Client: The target is MraZ, a transcriptional regulator from Rhodobacterales. The site spans strands, a helix and nearby loops.

Target sequence: MAVGFAGTYHQKVDGKGRVSVPLKMRRVIEAGDPDWDTEKGGTVHLVFGSHLKGYVQGYTVAQFARLEERILSLKESNPMRDRMQRMILGKSTPLDVDKSGRTILPKEIREKLGVDDAGMDLRYVGLGDRFEVWPAPDYVERVEVEDEAWLAEQGEGFNLLAALAED

Starting minibinder: SRKETIEKAKKILKKMLDILKKAFKNGGKLTKEDIDDFEDAYDEINNIPYDDPKAQQFLEVGDNQLEIYEDILKKQNQ

Here is the predicted structure of the unmutated complex.
Amino acid sequence: MAVGFAGTYHQKVDGKGRVSVPLKMRRVIEAGDPDWDTEKGGTVHLVFGSHLKGYVQGYTVAQFARLEERILSLKESNPMRDRMQRMILGKSTPLDVDKSGRTILPKEIREKLGVDDAGMDLRYVGLGDRFEVWPAPDYVERVEVEDEAWLAEQGEGFNLLAALAED
Amino acid sequence: SRKETIEKAKKILKKMLDILKKAFKNGGKLTKEDIDDFEDAYDEINNIPYDDPKAQQFLEVGDNQLEIYEDILKKQNQ
């Protein structure tokens, strides 16, 4: 039974890109990796395409395989298919994570996040079928502030979960 | 400071160890609060600066404690 990514976590990356995945997210990565090795760890897939402005998305092996299948199931005449292939599949990388959840962010990811030799505070955010990694101040400014502004525009008595019933 | 970082790491590792000792005295059972506290502490120890000369020692101790913790949790959930 696979559990999706959930919750928000604060992590630090150093100037050489060394970082750990939060323990609860490591368990999701482990559960989603049929080749997870209890001594060597496993793999997470990171997406860093240009549609993601200053942040990256992470997927378990199983989640990334499902995403790939959905993209390739689009009709070849659909103009979005080629674009998704380039921006999602082409701008992705498998990343080794050790048994304790530690890894080194590759150059492309460090450049995407703006990590320099001083390191950075990061926000990890679980979104079910994926997680996201943001520079912590950018997450506050671009996501939390925007969500609060959006919520303030809703009327009194707004119920977010009611949308699930409207299907 | 480096001294404050080292003392914080030692405090975190002691907290994790105390939770394991408590579970051992409690028939190998972790409470919900102890599970939450241990896992938060483990994530916190993993945020110490990796380039500090003592960082590897602290991380290794934390990993050893996590291994014990996971064994306890696995048996508890059987």

Consultant: The binder's second and third helices and the loop between them meet target residues including Gln11, Leu23 and Arg102. All structures and binding outcomes here come from computation, not measurement.

Client: Binder Glu70, in helix 3, forms a salt bridge with target Arg26. Does Glu70Gln improve or worsen binding?

Consultant: Neither; it is predicted to be neutral, so Glu70 stays. Gln70 has no lasting target contact, suggesting the bridge is dispensable in this design.

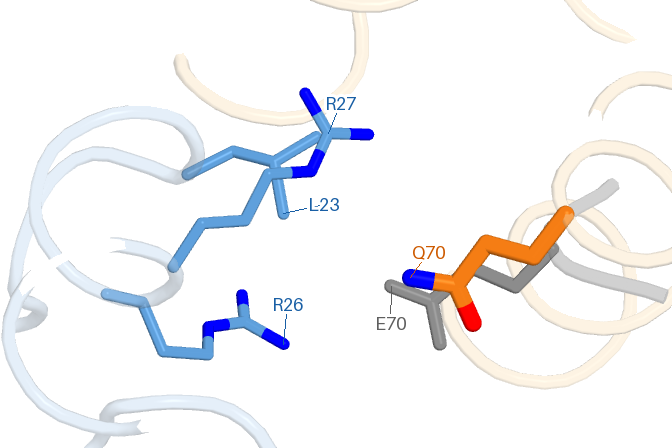
Glu70Gln near target Leu23, Arg26 and Arg27, with the old side chain gray, the new one orange and target residues blue. Only one of the repeated predictions is pictured each time, with dashes for its possible hydrogen bonds; the discussion ignores those that don't recur across predictions.

Client: Binder Asn47, in helix 2, hydrogen-bonds to target Gln11 and the backbone of His10 and Lys12. Any benefit from Asn47Tyr?

Consultant: None; it's a predicted liability. Tyrosine lies against those residues and bonds to target Asp121 instead, probably a poor exchange for the small amide's bonds along the strand.

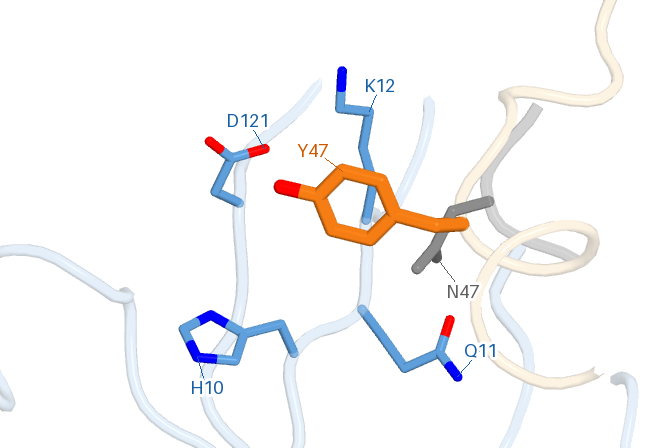
Asn47Tyr with target His10, Gln11, Lys12 and Asp121.

Client: Binder Tyr50, in the loop, rests against target Arg18 and Val19 and bonds to Ser20's backbone. Does Tyr50Arg retain, exceed or fall short of the running best's binding?

Consultant: It exceeds it in the prediction and is carried forward. Arg50 contacts target Arg18, Val19 and Arg102, hydrogen-bonding to Val19's backbone and Ser20. Binder Asn46 also gains contacts with target Ser20, Ser100 and Arg102. A long, flexible hydrogen-bond donor may seat this region better.

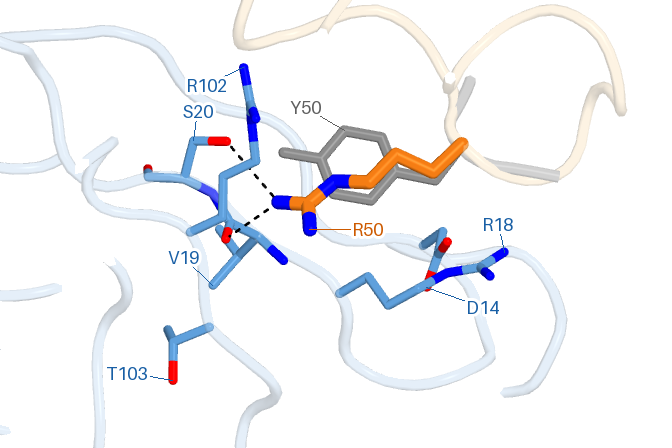
Tyr50Arg with target Arg18, Val19, Ser20 and Arg102.

Client: Binder Glu33, in helix 2, has no stable target contact. Does Glu33Gln help or hurt?

Consultant: Modelled binding is about the same, so it isn't kept. Glutamine likewise seems too distant to matter.

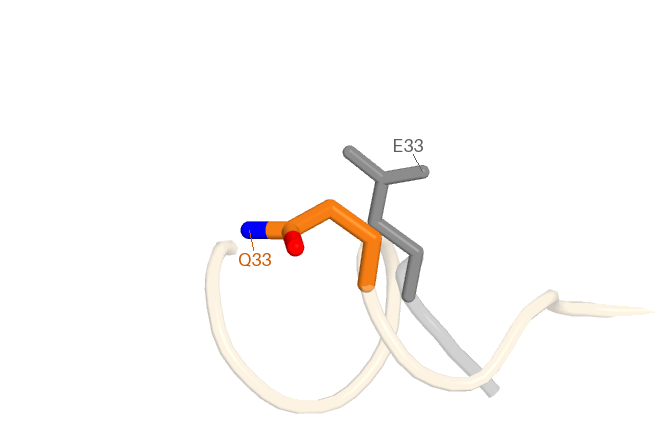
Glu33Gln, with no target residue near enough to draw.

Client: The binder's loop residue Asp51 grazes target Asp14 and Arg18, while Glu70 now pairs with target Arg26 and Arg27. Any benefit from Asp51Tyr/Glu70Asp?

Consultant: None; it's a large predicted liability. The variant has no reliable placement on the target. Added bulk, lost charge or shorter reach could be responsible, but the substitutions can't be separated.

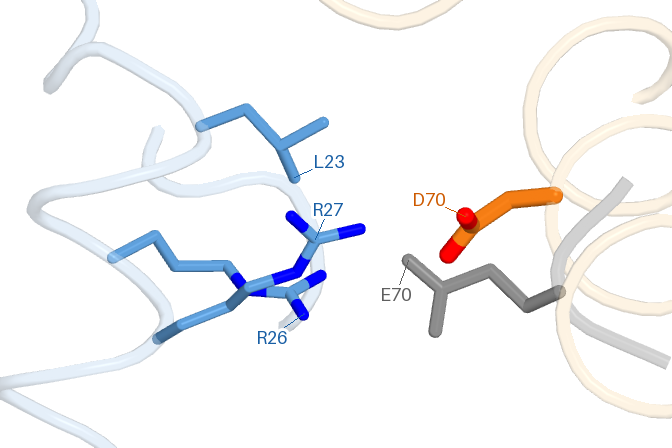
Glu70Asp, overlaid on the earlier design's pose, with target Leu23, Arg26 and Arg27.

Client: Binder Tyr42, in helix 2, leans on target Leu23. How does Tyr42Phe compare with the running best?

Consultant: It retains the predicted binding but isn't adopted. Phenylalanine still meets Leu23, so the ring appears sufficient.

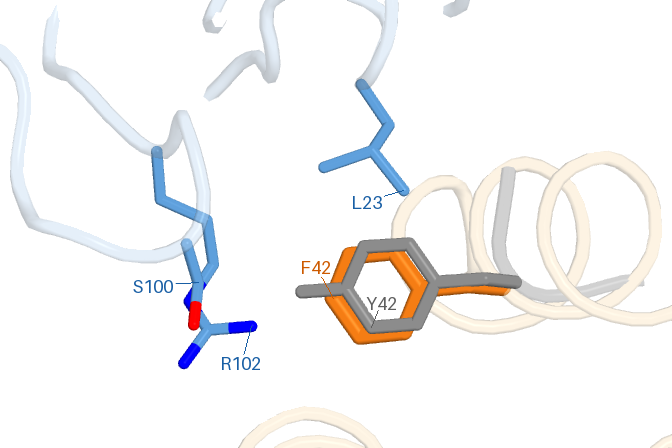
Tyr42Phe with target Leu23, Ser100 and Arg102.

Client: Binder Asp63, in helix 3, hydrogen-bonds to target Ser100 and forms a salt bridge with Arg102. Does Asp63Glu improve or worsen binding?

Consultant: It greatly worsens predicted binding. Glu63 keeps the Ser100 bond but loses the bridge. With charge unchanged, the extra carbon probably misplaces the carboxylate.

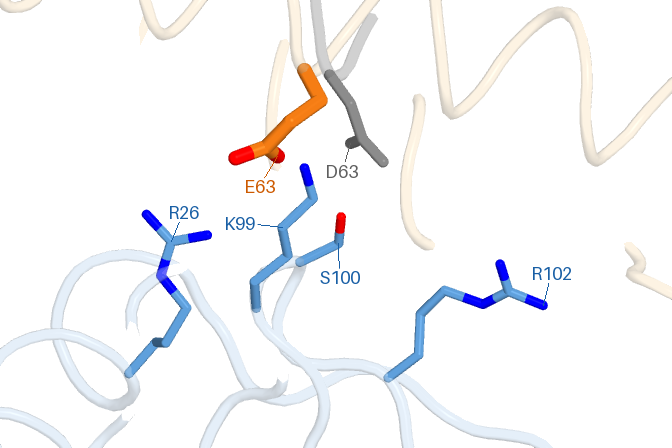
Asp63Glu with target Lys99, Ser100 and Arg102.

Client: Binder Lys22, in helix 1, makes no persistent target contact; Leu59, in helix 3, sits against target Arg102. Any gain from Lys22Ala/Leu59Ile?

Consultant: No, computed binding is worse. Ala22 remains uninvolved, Ile59 only brushes Arg102, and binder Asn46 and Arg50 lose contacts. Isoleucine's branching may fit poorly, though the alanine could also contribute.

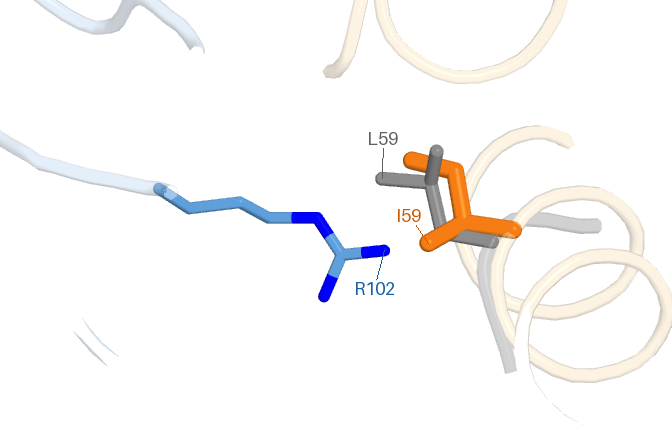
Leu59Ile beside target Arg102.

Client: Binder Arg50 engages target Arg18, Val19, Ser20 and Arg102. Does Arg50Ser match, exceed or fall short of the running best?

Consultant: It is predicted to fall short. Serine bonds only to target Asp14, and binder Asn46 loses the contacts that arrived with arginine. Serine is probably too short to span this patch.

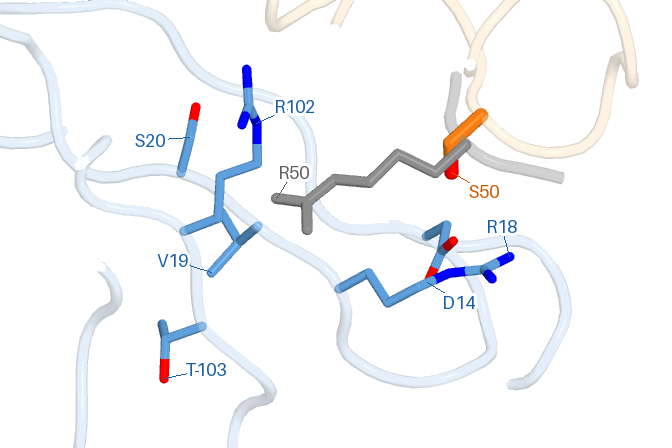
Arg50Ser with target Asp14, Arg18, Val19, Ser20 and Arg102.

Client: Binder Leu66, in helix 3, nestles against target Leu23. Is Leu66Ala better or worse?

Consultant: Worse, by prediction. Alanine loses that contact, and binder Asn46 and Arg50 lose backbone bonds to the target. A new salt bridge from binder Glu67 to target Lys99 apparently can't replace the hydrophobic packing.

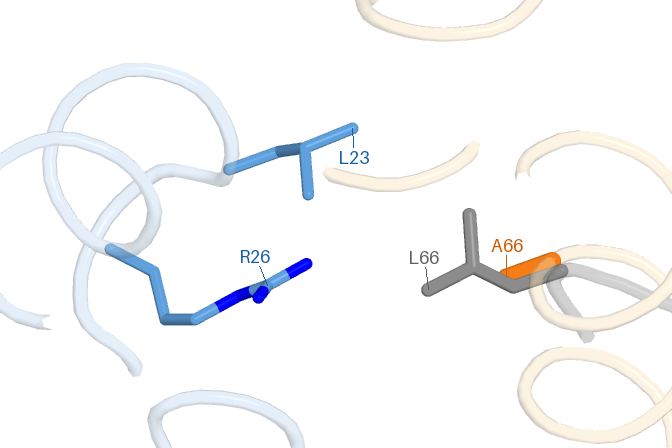
Leu66Ala with target Leu23 and Arg26.

Client: Binder Glu39, in helix 2, touches target Leu23 and pairs with Arg27. Any benefit from Glu39Asp?

Consultant: Yes, a predicted benefit, making this the running best. Asp39 keeps both partners and adds a salt bridge to target Lys24, as does binder Asp36. The shorter acid may fit this basic helix more snugly, outweighing hydrogen bonds lost at target Val19 and Ser20.

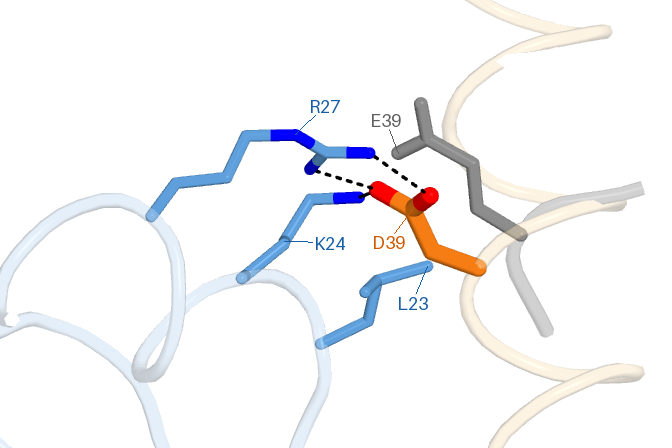
Glu39Asp with target Leu23, Lys24 and Arg27.

Client: Binder Asp39 now bridges target Lys24 and Arg27; Asp43, a turn along, touches target Pro22 and bonds to Leu23's backbone. Does Asp39Glu/Asp43Ile retain, exceed or fall short of the running best's binding?

Consultant: It falls far short in the prediction, with no dependable bound arrangement. Restoring Glu39 alone would just recreate the previous running best, which implicates Ile43. Its side chain cannot make the backbone hydrogen bond, a likely cause.

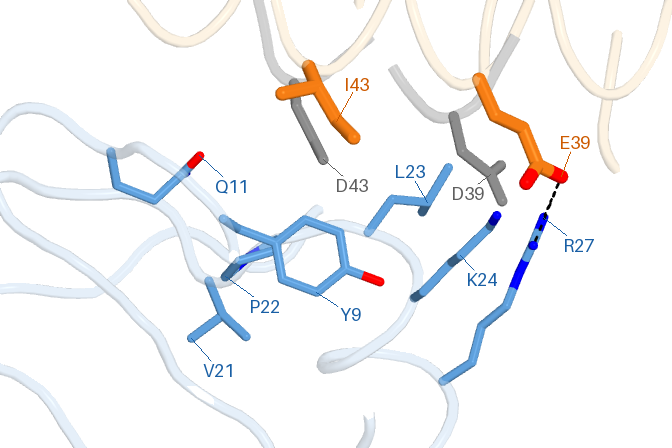
Asp39Glu/Asp43Ile with target Pro22, Leu23, Lys24 and Arg27.

Client: With Asp39 in place, binder Leu66 touches target Leu23 and Ser100. Does Leu66Ala help or hurt at this step?

Consultant: It again hurts modelled binding. Ala66 holds neither partner, and binder Asn46 again loses contacts with target Ser100 and Arg102. Despite gains at binder Asn47 and Arg50, leucine's bulk seems needed.

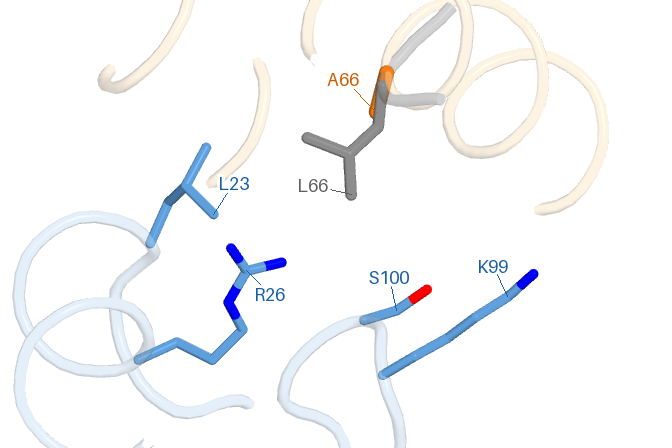
Leu66Ala with target Leu23, Arg26, Lys99 and Ser100.

Client: Binder Glu70 still pairs with target Arg26. Any benefit from Glu70Gln now?

Consultant: None; this time it's a predicted liability. Gln70 only skims target Arg26 and Lys99. The charge may matter more in this design, though the contacts don't explain why losing the same bridge is harmless in the starting one.

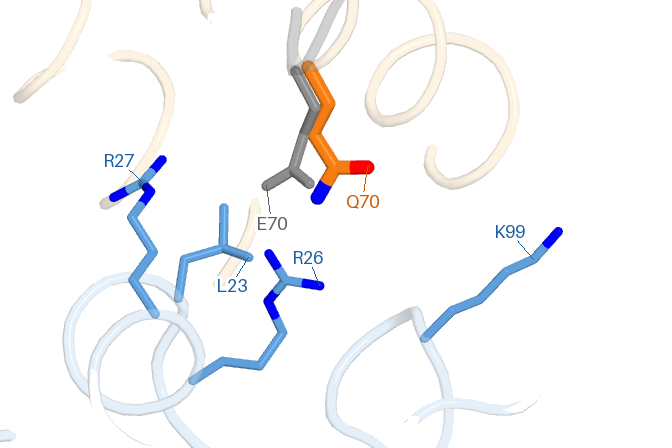
Glu70Gln with target Arg26, Arg27 and Lys99.

Client: And how does Glu70Met, replacing that same partner of Arg26, compare with the running best?

Consultant: Its expected binding falls short. Methionine lies along Arg26 without pairing with its charge, and a new bridge from binder Asp51 to target Arg18 apparently doesn't compensate.

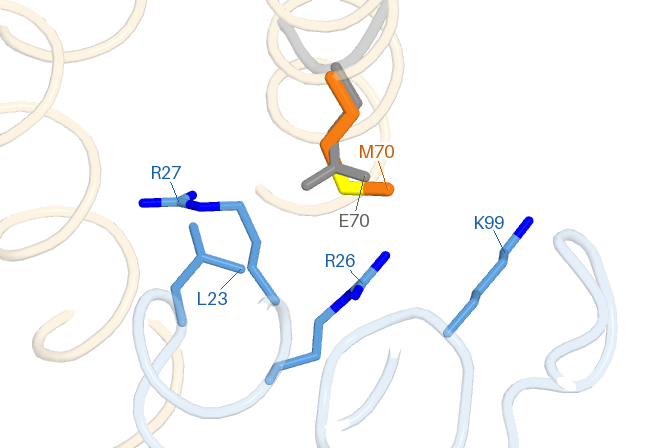
Glu70Met with target Arg26, Arg27 and Lys99.

Client: Binder Tyr42 touches target Leu23 and now hydrogen-bonds to Ser100 and Arg102; binder Gln65, in helix 3, has no regular target partner. Does Tyr42Phe/Gln65Met improve or worsen binding?

Consultant: It improves predicted binding, and both are kept. Phe42 gives up the hydrogen bonds and rests against Leu23 and Ser100, Met65 stays off the target, and binder Asp51 gains a bridge to target Arg18. Nonpolar packing or methionine's preference for helices might help. Tyr42Phe alone is neutral in an earlier design, so neither substitution can take the credit.

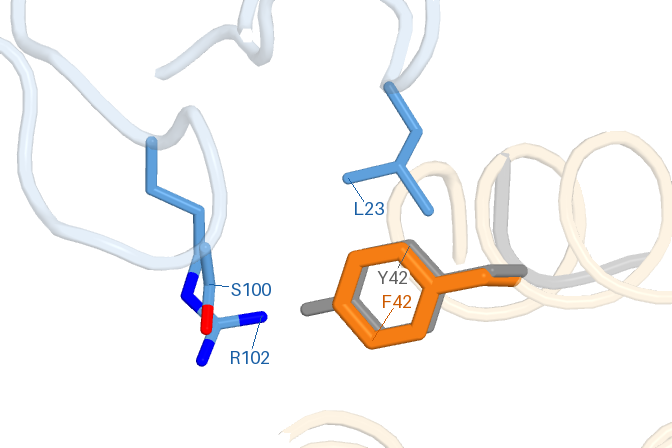
Tyr42Phe with target Leu23, Ser100 and Arg102.

Client: Binder Asp43 still meets target Pro22 and Leu23's backbone. Any benefit from Asp43Pro?

Consultant: None; the predicted loss is large. Proline makes only glancing contact, and binder Asp39, Asn46 and Asn47 lose polar contacts too. Like isoleucine, it cannot supply the backbone bond, and it may also distort helix 2.

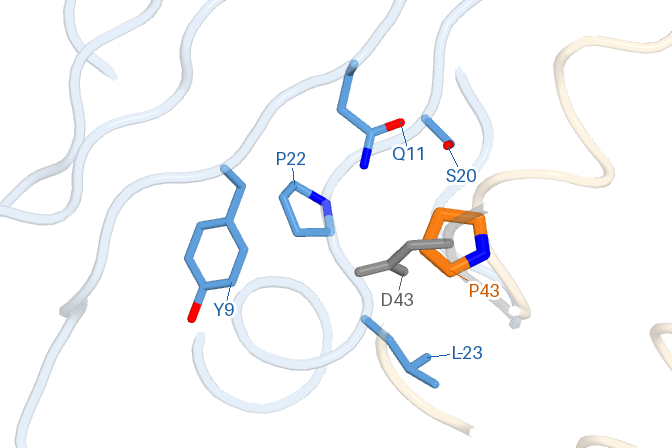
Asp43Pro with target Gln11, Ser20, Pro22 and Leu23.

Client: Which design is best overall?

Consultant: Glu39Asp/Tyr42Phe/Tyr50Arg/Gln65Met, predicted to bind far better than the start, with a confidently modelled interface.

Its sequence: SRKETIEKAKKILKKMLDILKKAFKNGGKLTKEDIDDFDDAFDEINNIPRDDPKAQQFLEVGDNMLEIYEDILKKQNQ

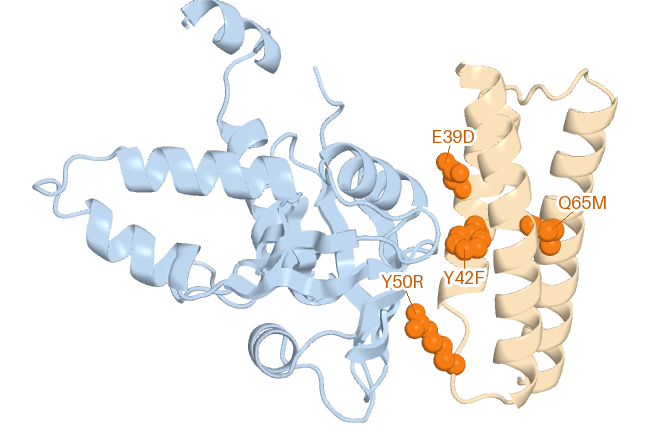
The whole final complex, target pale blue and binder pale orange, with side chains that differ from the start as orange spheres.

Client: What does this target want from a binder?

Consultant: The predictions favor acids around a small hydrophobic patch. Binder Asp36, Asp39 and Glu70 face the target helix's Lys24, Arg27 and Arg26, while an aromatic ring at binder position 42 and leucine at 66 cover target Leu23. Binder Asp43 bonds to that leucine's backbone, and binder Asp63 pairs with target Arg102. Along the strands, they favor the binder's small amides Asn46 and Asn47 and its long Arg50, with Asp51 meeting target Lys16 and Arg18.

They argue against isoleucine or proline at 43, tyrosine at 47, serine at 50, alanine at 66 and, in the later designs, removing the charge at 70. Length matters as well as charge: aspartate is predicted to beat glutamate at both 39 and 63.